# Tuning a nanobody against LptC

The target is the bacterial LPS export ABC transporter periplasmic protein LptC.

Target sequence: MNNNIMVKKNFFWVFTFLIIVSLSSCGKEKSEKPKISDKKSFPDQAIENFTLTHTNQGEKEWELEADRAEIYKKEGRTIVQKLKIRFYDQGKITSILTAREGELRSPSGDMEVRGDVVVISEKEGITLKTESLKWDTQRKKIVTDGFVRQEKGDTIITGQGLESDPELEKIVIKKNVKVIHKSP

Starting nanobody, numbered sequentially rather than by an antibody scheme: QVQLVESGGGSVQAGGSLRLSCAASGSTFRIYFMGWYRQAPGKQRELVAAIYIEDVTDYADFVKGRFTISRDNAKNTVYLQMNSLKPEDTAVYYCKAKVELLDSDGSFYDYWGQGTQVTVSS

A model of the two together, with the target as the first chain:
Amino acid sequence: MNNNIMVKKNFFWVFTFLIIVSLSSCGKEKSEKPKISDKKSFPDQAIENFTLTHTNQGEKEWELEADRAEIYKKEGRTIVQKLKIRFYDQGKITSILTAREGELRSPSGDMEVRGDVVVISEKEGITLKTESLKWDTQRKKIVTDGFVRQEKGDTIITGQGLESDPELEKIVIKKNVKVIHKSP
Amino acid sequence: QVQLVESGGGSVQAGGSLRLSCAASGSTFRIYFMGWYRQAPGKQRELVAAIYIEDVTDYADFVKGRFTISRDNAKNTVYLQMNSLKPEDTAVYYCKAKVELLDSDGSFYDYWGQGTQVTVSS
């Protein structure tokens, strides 16, 4: 009768998202309306110490860790709290992103993160701060329409809107660009 | 100001272990990165291991599996456990931290420790 509760578990849910390229451009079919009167939105799963790895053509592209994840299967959404993302190129970490919360979209793998967003590339010597950032899986770009602050060495560049590779090698700040030099 | 103080270096025979520590102190700050770099005579300084905010770790290819970086957030201290040391690991080891000064305009600053010698003999 006694159970065996042993497991300190970090539940690893490694979902290999098979991204099947399907060229469907028809409008969305409406979903059937269930006859559920209660509108409470409960997740299908809640996971502590969540980890998700995304690969592309056999190479790790990014890996996400979060303190908590809530999965909403019908909506194709996963909401994560206190997240960190490792971006990879050829098996090496190229940048680290941290944020207060995020939303992943299935099956695309697109992601939006928000709350004290910081991206650090030690290789490029660049630190980027913003309040929200999107990961576009198809274009392999990080983007925002919001205010951004980029630092490299003693140089600060601010502006509105950004598009970049996740390695921060080619950063475009779209408008209201201001260059500031740090005081010693 | 932030000050980094390294300790734990010394001499050891090949195959031995050492544990380096780097403690950060000073005014109010948030640490986004702490890492260990090393420089052998006649060589450029190179990354050994790093730990980012939220305990994200990164290791140079040459040390994966032998060294482990960890952090004690309550003490603002990072550790490098170095096992299976080889003579090629002989170098001065430097701690680096990237911090945000909490009473500033959100700027990040890099700080370096003074270095600690690690010597591994055959």
């Amino acid at each position: 009768m006694n159970n065996n509760i042993m497991v300190k578990k970090n539940f690893f849910w490694v979902f290999t998202f098979l991204i099947i390229v399907s060229l469907s451009s028809c409008g969305k079919e409406k979903s059937e309306k269930p006859k559920i009167s209660d509108k409470k939105s409960f997740p299908d799963q809640a996971i502590e110490n969540f980890t998700l790895t995304h690969t592309n053509q056999g190479e790790k592209e990014w890996e996400l860790e979060a303190d908590r994840a809530e999965i909403y299967k019908k909506e194709g959404r996963t909401i994560v709290q206190k997240l960190k993302i490792r971006f990879y190129d050829q098996g090496k970490i190229t940048s680290i992103l941290t944020a207060r919360e995020g939303e992943l979209r299935s099956p695309s793998g697109d992601m939006e993160v928000r709350g004290d967003v910081v991206v650090i590339s030690e290789k490029e010597g660049i630190t980027l701060k913003t309040e929200s950032l999107k990961w576009d899986t198809q274009r392999k770009k990080i983007v925002t329409d919001g205010f951004v602050r980029q630092e490299k060495g003693d140089t600060i560049i601010t502006g509105q809107g950004l598009e970049s590779d996740p390695e921060l090698e080619k950063i475009v700040i779209k408008k209201n660009v201001k260059v500031i030099h740090k005081s010693p | 100001q932030v000050q980094l103080v390294e300790s734990g270096g010394g001499s050891v025979q090949a195959g031995g272990s050492l544990r380096l520590s780097c403690a950060a102190s000073g005014s109010t700050f948030r640490i986004y990165f702490m890492g260990w770099y090393r420089q052998a005579p006649g060589k450029q300084r190179e990354l050994v291991a790093a730990i980012y905010i939220e305990d994200v770790t990164d290791y140079a290819d040459f040390v994966k599996g032998r060294f482990t970086i960890s952090r004690d957030n309550a003490k603002n201290t990072v550790y490098l456990q170095m096992n299976s040391l080889k003579p090629e690991d002989t170098a001065v080891y430097y701690c680096k931290a990237k911090v945000e000064l909490l009473d500033s305009d959100g700027s990040f600053y890099d700080y370096w420790g003074q270095g600690t010698q690690v010597t591994v003999s055959s």

All structures here are predicted, and every binding outcome is computed from them rather than measured.

## Phe33Trp, Asp105Leu and Phe108Ile

Does binding get better or worse with Phe33Trp, Asp105Leu and Phe108Ile?

Result: worse than the starting design, the prediction says.

At the start, binder Phe33 rests against target Glu122, and binder Asp105 grazes target Arg149. In the CDR3 loop, Phe108 lies against the target's Thr127, Lys129 and Glu151. The mutant cannot be placed reliably, so the blame is unclear. The starting design remains the current lead.

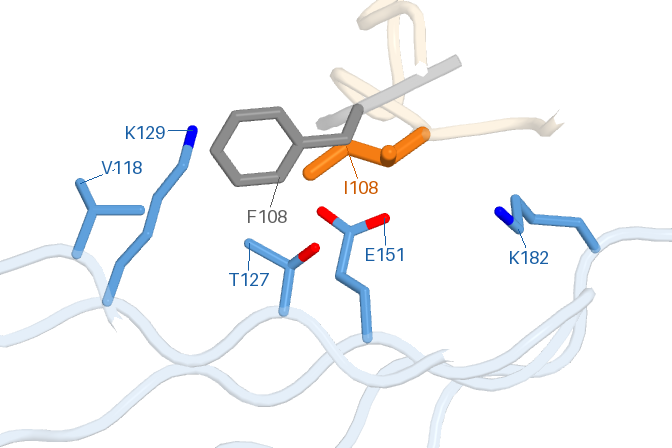
Phe108Ile near target Thr127, Lys129 and Glu151, with the old side chain gray, the new one orange and target residues blue. Here and below, any dashes link polar atoms that lie close in one sampled model; the text goes by what most predictions agree on, which may be fewer bonds.

## Lys98Pro and Ser107Thr

Could Lys98Pro and Ser107Thr cost the binder some grip?

Result: yes, the predicted grip loosens sharply.

In the lead's CDR3, Lys98 brushes target Ile120, Glu122 and Thr127, while Ser107 hydrogen-bonds to target Arg149. No dependable pose emerges for the mutant. Threonine keeps a hydroxyl, whereas proline removes a charge and constrains the backbone, making it the likelier suspect.

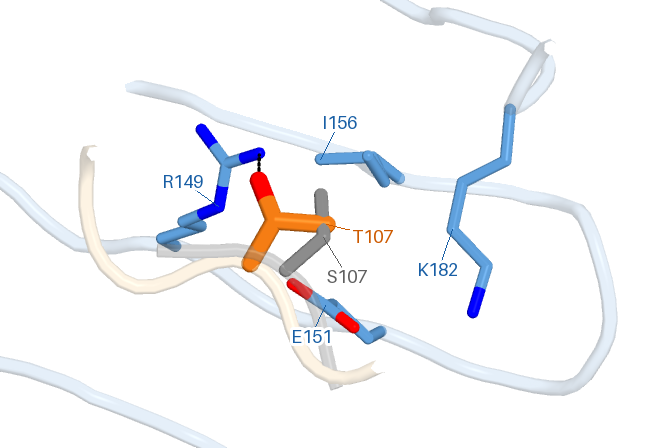
Ser107Thr beside target Arg149, Glu151 and Lys182.

## Thr57Arg, Lys98Asn and Glu100Thr

Would you keep or drop the mutant with Thr57Arg, Lys98Asn and Glu100Thr?

Result: drop it; predicted binding suffers badly.

Binder Glu100 forms a salt bridge with target Lys129, which neutral threonine cannot reproduce. Asn98 gives up a positive charge near target Glu122, and Arg57, in CDR2, adds one near target Arg86. All could spoil the charge match, though the mutant's placement is too uncertain to tell.

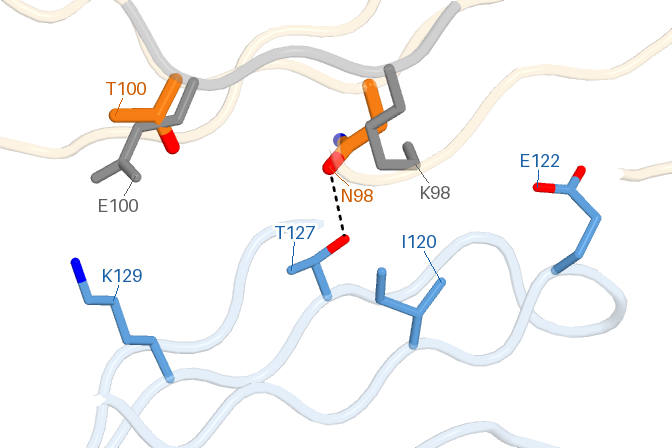
Lys98Asn and Glu100Thr near target Glu122, Thr127 and Lys129.

## Lys96Arg and Phe108Arg

Does the binder hold on more tightly with Lys96Arg and Phe108Arg?

Result: seemingly not; its modelled grip is far looser.

In CDR3, Lys96 pairs with target Glu122, and arginine keeps that charge in a bulkier form. At binder position 108, arginine replaces a nonpolar ring with a positive group near target Lys129 and Lys182. Repulsion is plausible, but there is no trustworthy pose to check.

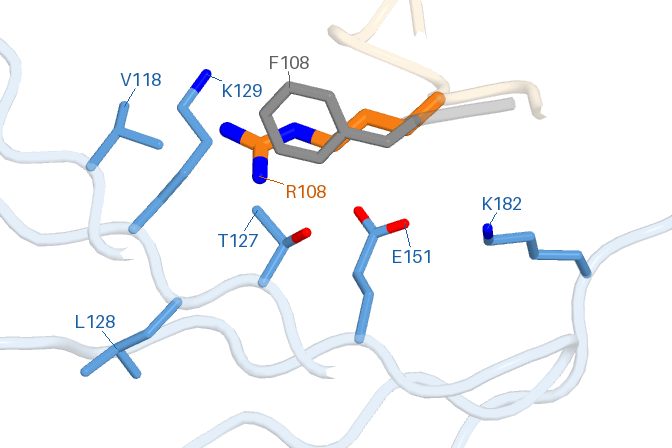
Phe108Arg, laid onto the lead's pose, near target Lys129, Glu151 and Lys182.

## Thr57Tyr

Suppose you could order the Thr57Tyr mutant: does it bind better or worse than the current lead?

Result: better; predicted binding improves.

In CDR2, Thr57 only skims target Arg86 and Ile93. The larger tyrosine makes just a glancing contact with that isoleucine, so the contacts do not explain the gain. Thr57Tyr is carried forward in the new lead.

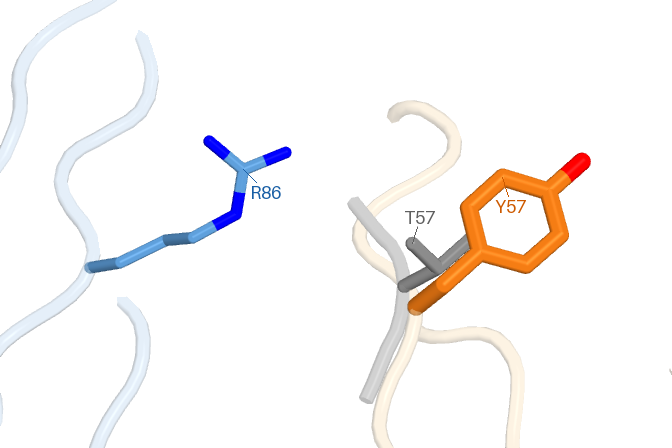
Thr57Tyr beside target Arg86.

## Tyr32Asn

Does Tyr32Asn make binding worse or better?

Result: much worse, by the prediction.

Tyr32, in CDR1, lays its ring against target Val118 and Ile120, two hydrophobic strand residues. Small, polar asparagine is poorly suited to covering them, and the mutant finds no convincing pose. Since this swap comes alone, it suggests the ring is an important anchor.

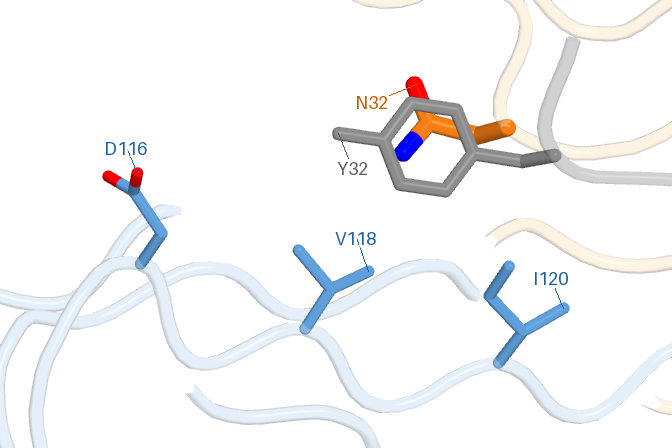
Tyr32Asn near target Asp116, Val118 and Ile120.

## Lys98Leu

Could Lys98Leu weaken the binder's hold?

Result: yes, the computed hold weakens greatly.

Binder Lys98 touches target Ile120, Glu122 and Thr127 only lightly, yet with leucine the complex becomes uncertain. Lysine's charge may complement the nearby glutamate, or its side chain may help shape CDR3. A residue with faint contacts is not necessarily free to change.

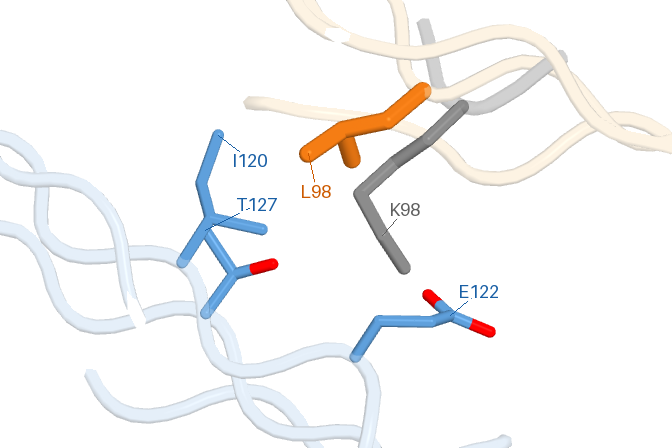
Lys98Leu near target Ile120, Glu122 and Thr127.

## Ile53Ser and Val56Ile

Is the mutant with Ile53Ser and Val56Ile one to keep or drop?

Result: drop it; expected binding falls steeply.

In the lead's CDR2, Ile53 grazes target Thr98, and Val56 nestles against target Arg86 and Ile96. Serine removes nonpolar surface, while isoleucine adds a carbon where space may be tight. Either could hurt, and the mutant yields no reliable structure of the complex.

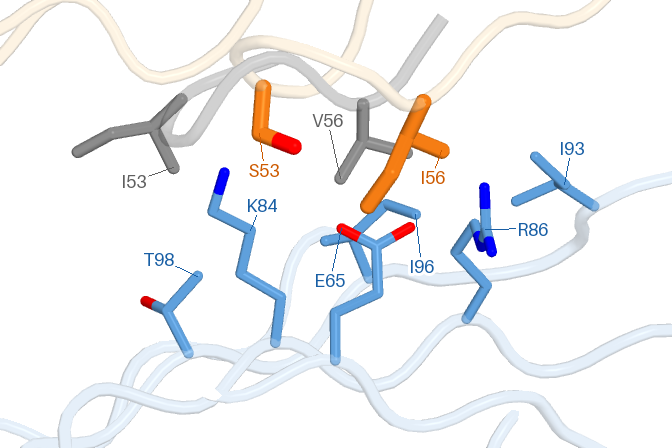
Ile53Ser and Val56Ile near target Arg86, Ile96 and Thr98.

## Val56Leu and Asp105Val

Do Val56Leu and Asp105Val tighten the hold on LptC?

Result: seemingly not; the predicted hold is much weaker.

Binder Val56 again grows beside target Arg86 and Ile96, and again the pose is unresolved, which hints at crowding. However, Asp105Val also removes a negative charge near target Arg149, so the loss cannot be pinned on leucine.

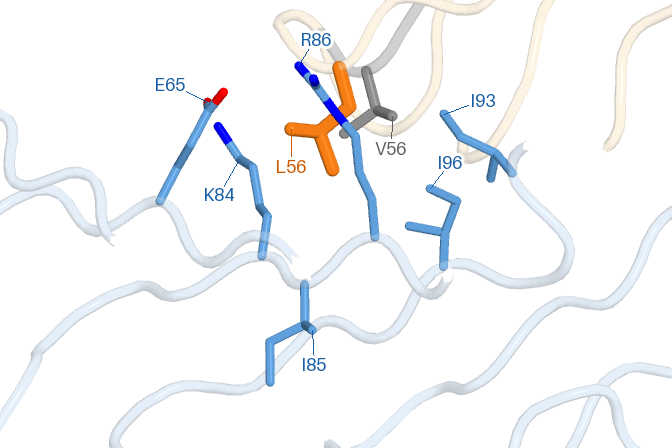
Val56Leu among target Lys84, Arg86 and Ile96.

## Tyr52Gln, Val56Ala and Asp105Tyr

If you ordered Tyr52Gln, Val56Ala and Asp105Tyr together, would you get a better or worse binder than the current lead?

Result: worse; modelled binding drops.

In CDR2, Tyr52 covers target Ile96, Ile120 and Glu122. The mutant sits differently: its Gln52 meets target Lys92 and Ile93, hydrogen-bonding to the latter's backbone, and its Ala56 touches target Lys92. Binder Tyr105 leans on target Lys82, Lys84 and Thr98 and hydrogen-bonds to the nearby target backbone. These new contacts apparently cannot replace the original hydrophobic fit.

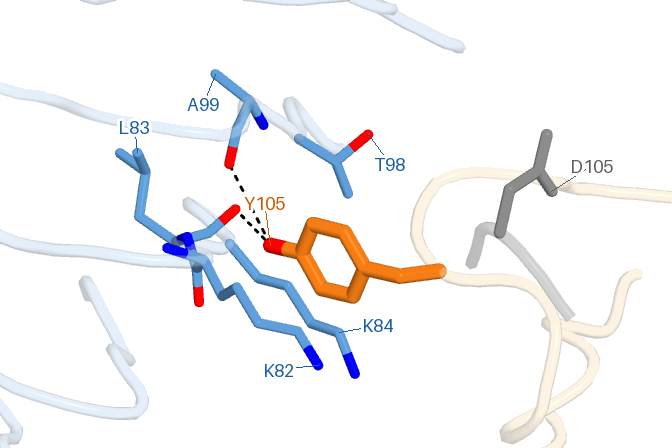
Asp105Tyr near target Lys82, Lys84 and Thr98, with the old binder laid onto the new pose.

## Glu54Leu

Is binding better or worse with Glu54Leu?

Result: it is predicted to be worse.

Glu54, in CDR2, just reaches target Lys84. Leucine presses against that lysine and gains a backbone hydrogen bond to it, yet still loses out. An acidic side chain probably suits this spot, beside target Lys82 and Lys84, better than extra nonpolar contact does.

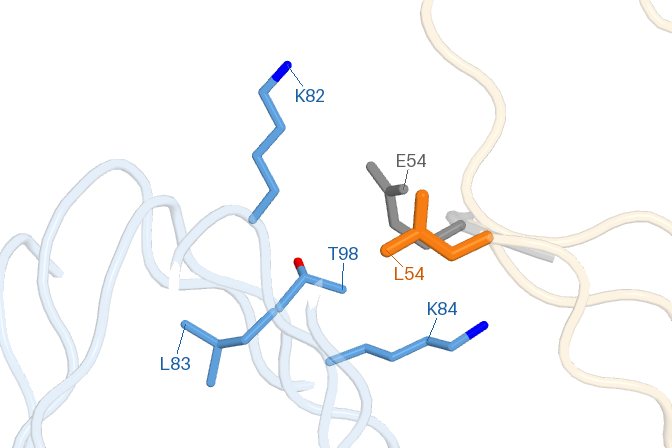
Glu54Leu beside target Lys82, Lys84 and Thr98.

## Phe33Leu, Ile53Phe and Ser107Asp

Might Phe33Leu, Ile53Phe and Ser107Asp loosen the binder's grip?

Result: yes, the computed grip slackens severely.

Leu33 takes away CDR1's ring against target Glu122, Phe53 adds bulk near target Thr98, and Asp107 replaces the hydroxyl that bonds to target Arg149 with a charge. The mutant has no credible pose, and these effects cannot be separated here.

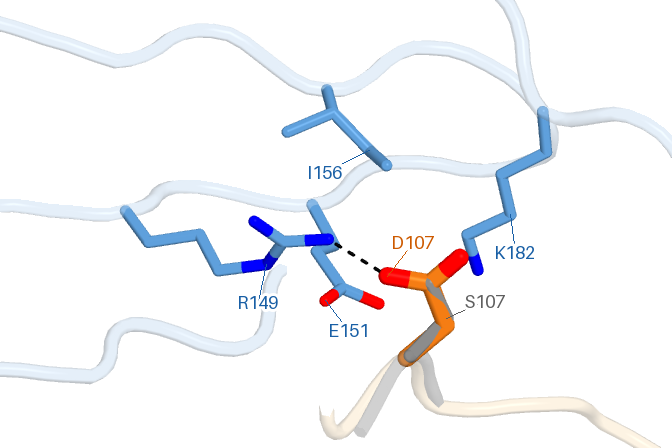
Ser107Asp near target Arg149, Glu151 and Ile156.

## Phe108Tyr and Tyr109Glu

Would you keep Phe108Tyr and Tyr109Glu, or drop them?

Result: drop them; predicted binding is far poorer.

Binder Phe108 makes backbone hydrogen bonds to target Glu151 and Lys182, and binder Tyr109 rests along that lysine. Glutamate might seem a natural partner for lysine, but it sacrifices the ring's broad surface, and the extra hydroxyl on Tyr108 may fit badly. Without a settled pose, both ideas remain guesses.

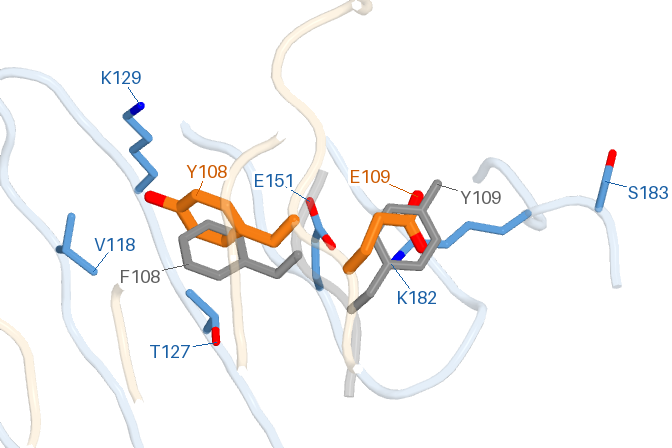
Phe108Tyr and Tyr109Glu near target Glu151, Lys182 and Ser183.

## Ser107Asp

Does Ser107Asp alone make the binder hold tighter?

Result: seemingly not; its modelled grip loosens.

The aspartate turns serine's hydrogen bond with target Arg149 into a salt bridge. It also lands close to target Glu151, another negative charge. That repulsion probably outweighs the new pairing, a reminder to check a salt bridge's neighbors.

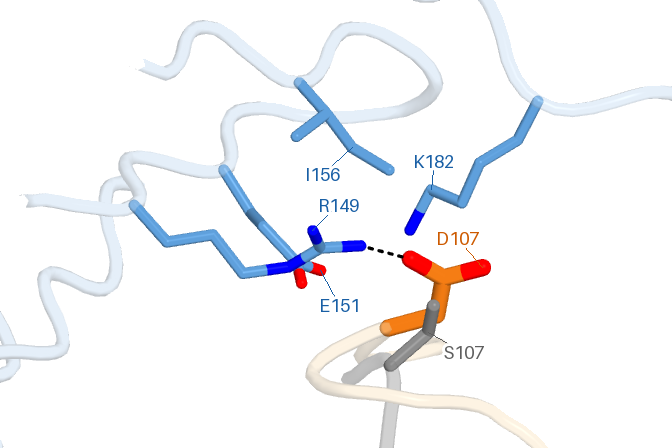
Ser107Asp beside target Arg149 and Glu151.

## Ser107Thr and Phe108Val

Before ordering Ser107Thr with Phe108Val, should you expect better or worse binding than the current lead's?

Result: far better; predicted binding improves greatly.

Binder Thr107 keeps the hydrogen bond to target Arg149 and adds contact with target Lys182. Binder Val108 retains the backbone bonds to target Glu151 and Lys182 but no longer covers target Thr127 and Lys129. Binder Tyr32 now touches and hydrogen-bonds to that Lys129, perhaps because valine leaves room. Elsewhere, framework Asp61 loses its salt bridge to target Lys92. The two swaps share the credit, and both enter the lead.

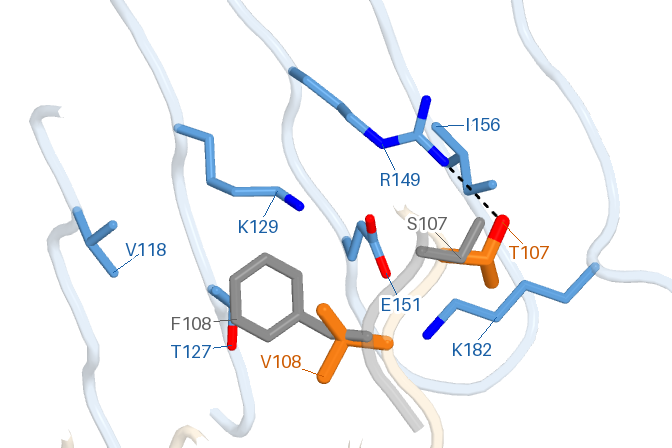
Ser107Thr and Phe108Val near target Lys129, Arg149, Glu151 and Lys182.

## Ile53Leu, Tyr57Thr and Leu101Pro

Does binding get worse or better with Ile53Leu, Tyr57Thr and Leu101Pro?

Result: better, according to the prediction.

Binder Ile53 only brushes target Ile96, Thr98 and Ile120, whereas the differently branched leucine settles against target Val118. The restored Thr57 stays peripheral, and CDR3 position 101 has no steady contact before or after, though proline may stiffen the loop.

Elsewhere, binder Tyr37 gains packing against target Glu122 as binder Tyr52 loses it, and the binder's Glu54 and Asp61 form salt bridges with target Lys82 and Lys92, respectively. No single swap can claim the gain, and all three are carried forward.

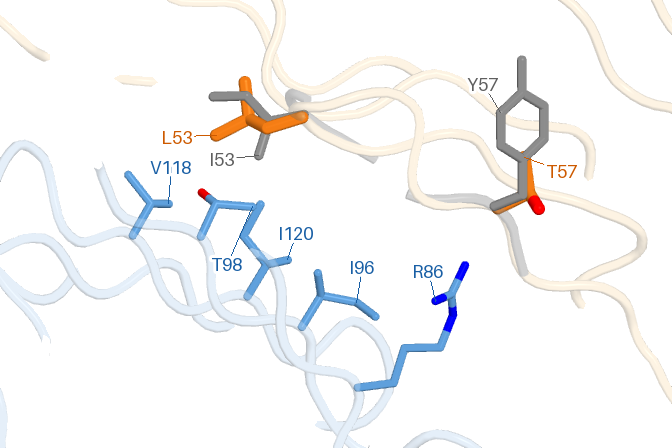
Ile53Leu and Tyr57Thr near target Arg86, Ile96 and Val118.

## Thr107Ser

Could Thr107Ser cost the binder some of its hold?

Result: yes, the predicted hold loosens.

Serine still hydrogen-bonds to target Arg149 but loses the packing against target Lys182. New salt bridges, from binder Lys98 to target Glu122 and binder Asp105 to target Arg149, do not compensate. This lone reversal suggests threonine's methyl group matters, and the lead keeps Thr107.

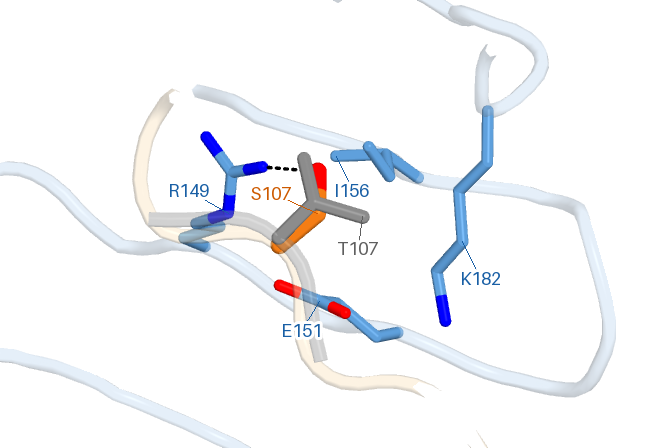
Thr107Ser beside target Arg149 and Lys182.

## The final design: Ile53Leu, Leu101Pro, Ser107Thr and Phe108Val

The best design carries these four swaps, with Thr57Tyr gained and then reversed along the way. Its interface is confidently modelled, and its predicted binding is far better than the starting design's.

Final sequence: QVQLVESGGGSVQAGGSLRLSCAASGSTFRIYFMGWYRQAPGKQRELVAAIYLEDVTDYADFVKGRFTISRDNAKNTVYLQMNSLKPEDTAVYYCKAKVEPLDSDGTVYDYWGQGTQVTVSS

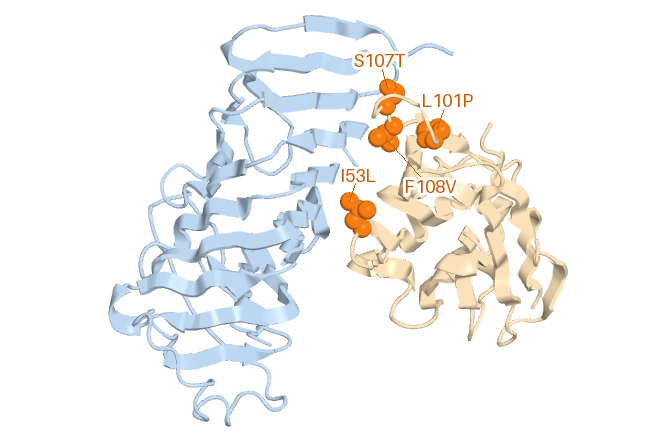
The final complex, with LptC pale blue, the nanobody pale orange and side chains that differ from the start as orange spheres.

## What LptC wants from a binder

The predictions favor nonpolar cover over target Ile96, Val118 and Ile120, supplied by aromatic Tyr32 and Tyr52 and aliphatic Leu53 and Val56 on the binder. In CDR3, they favor threonine at 107, meeting target Arg149 and Lys182, together with valine at 108, whose backbone bonds to the target, and a ring at 109.

Around this core, they favor matched charges: binder Glu54, Asp61 and Glu100 facing target Lys82, Lys92 and Lys129, and binder Lys96 facing target Glu122, which the binder's Phe33 and Tyr37 also contact.

They argue against trading binder Tyr32 for a small polar residue, replacing Glu54 or Lys98 with leucine, or putting an acid at 107 beside target Glu151. Resizing binder Val56 also looks risky, although that evidence comes only from combined swaps.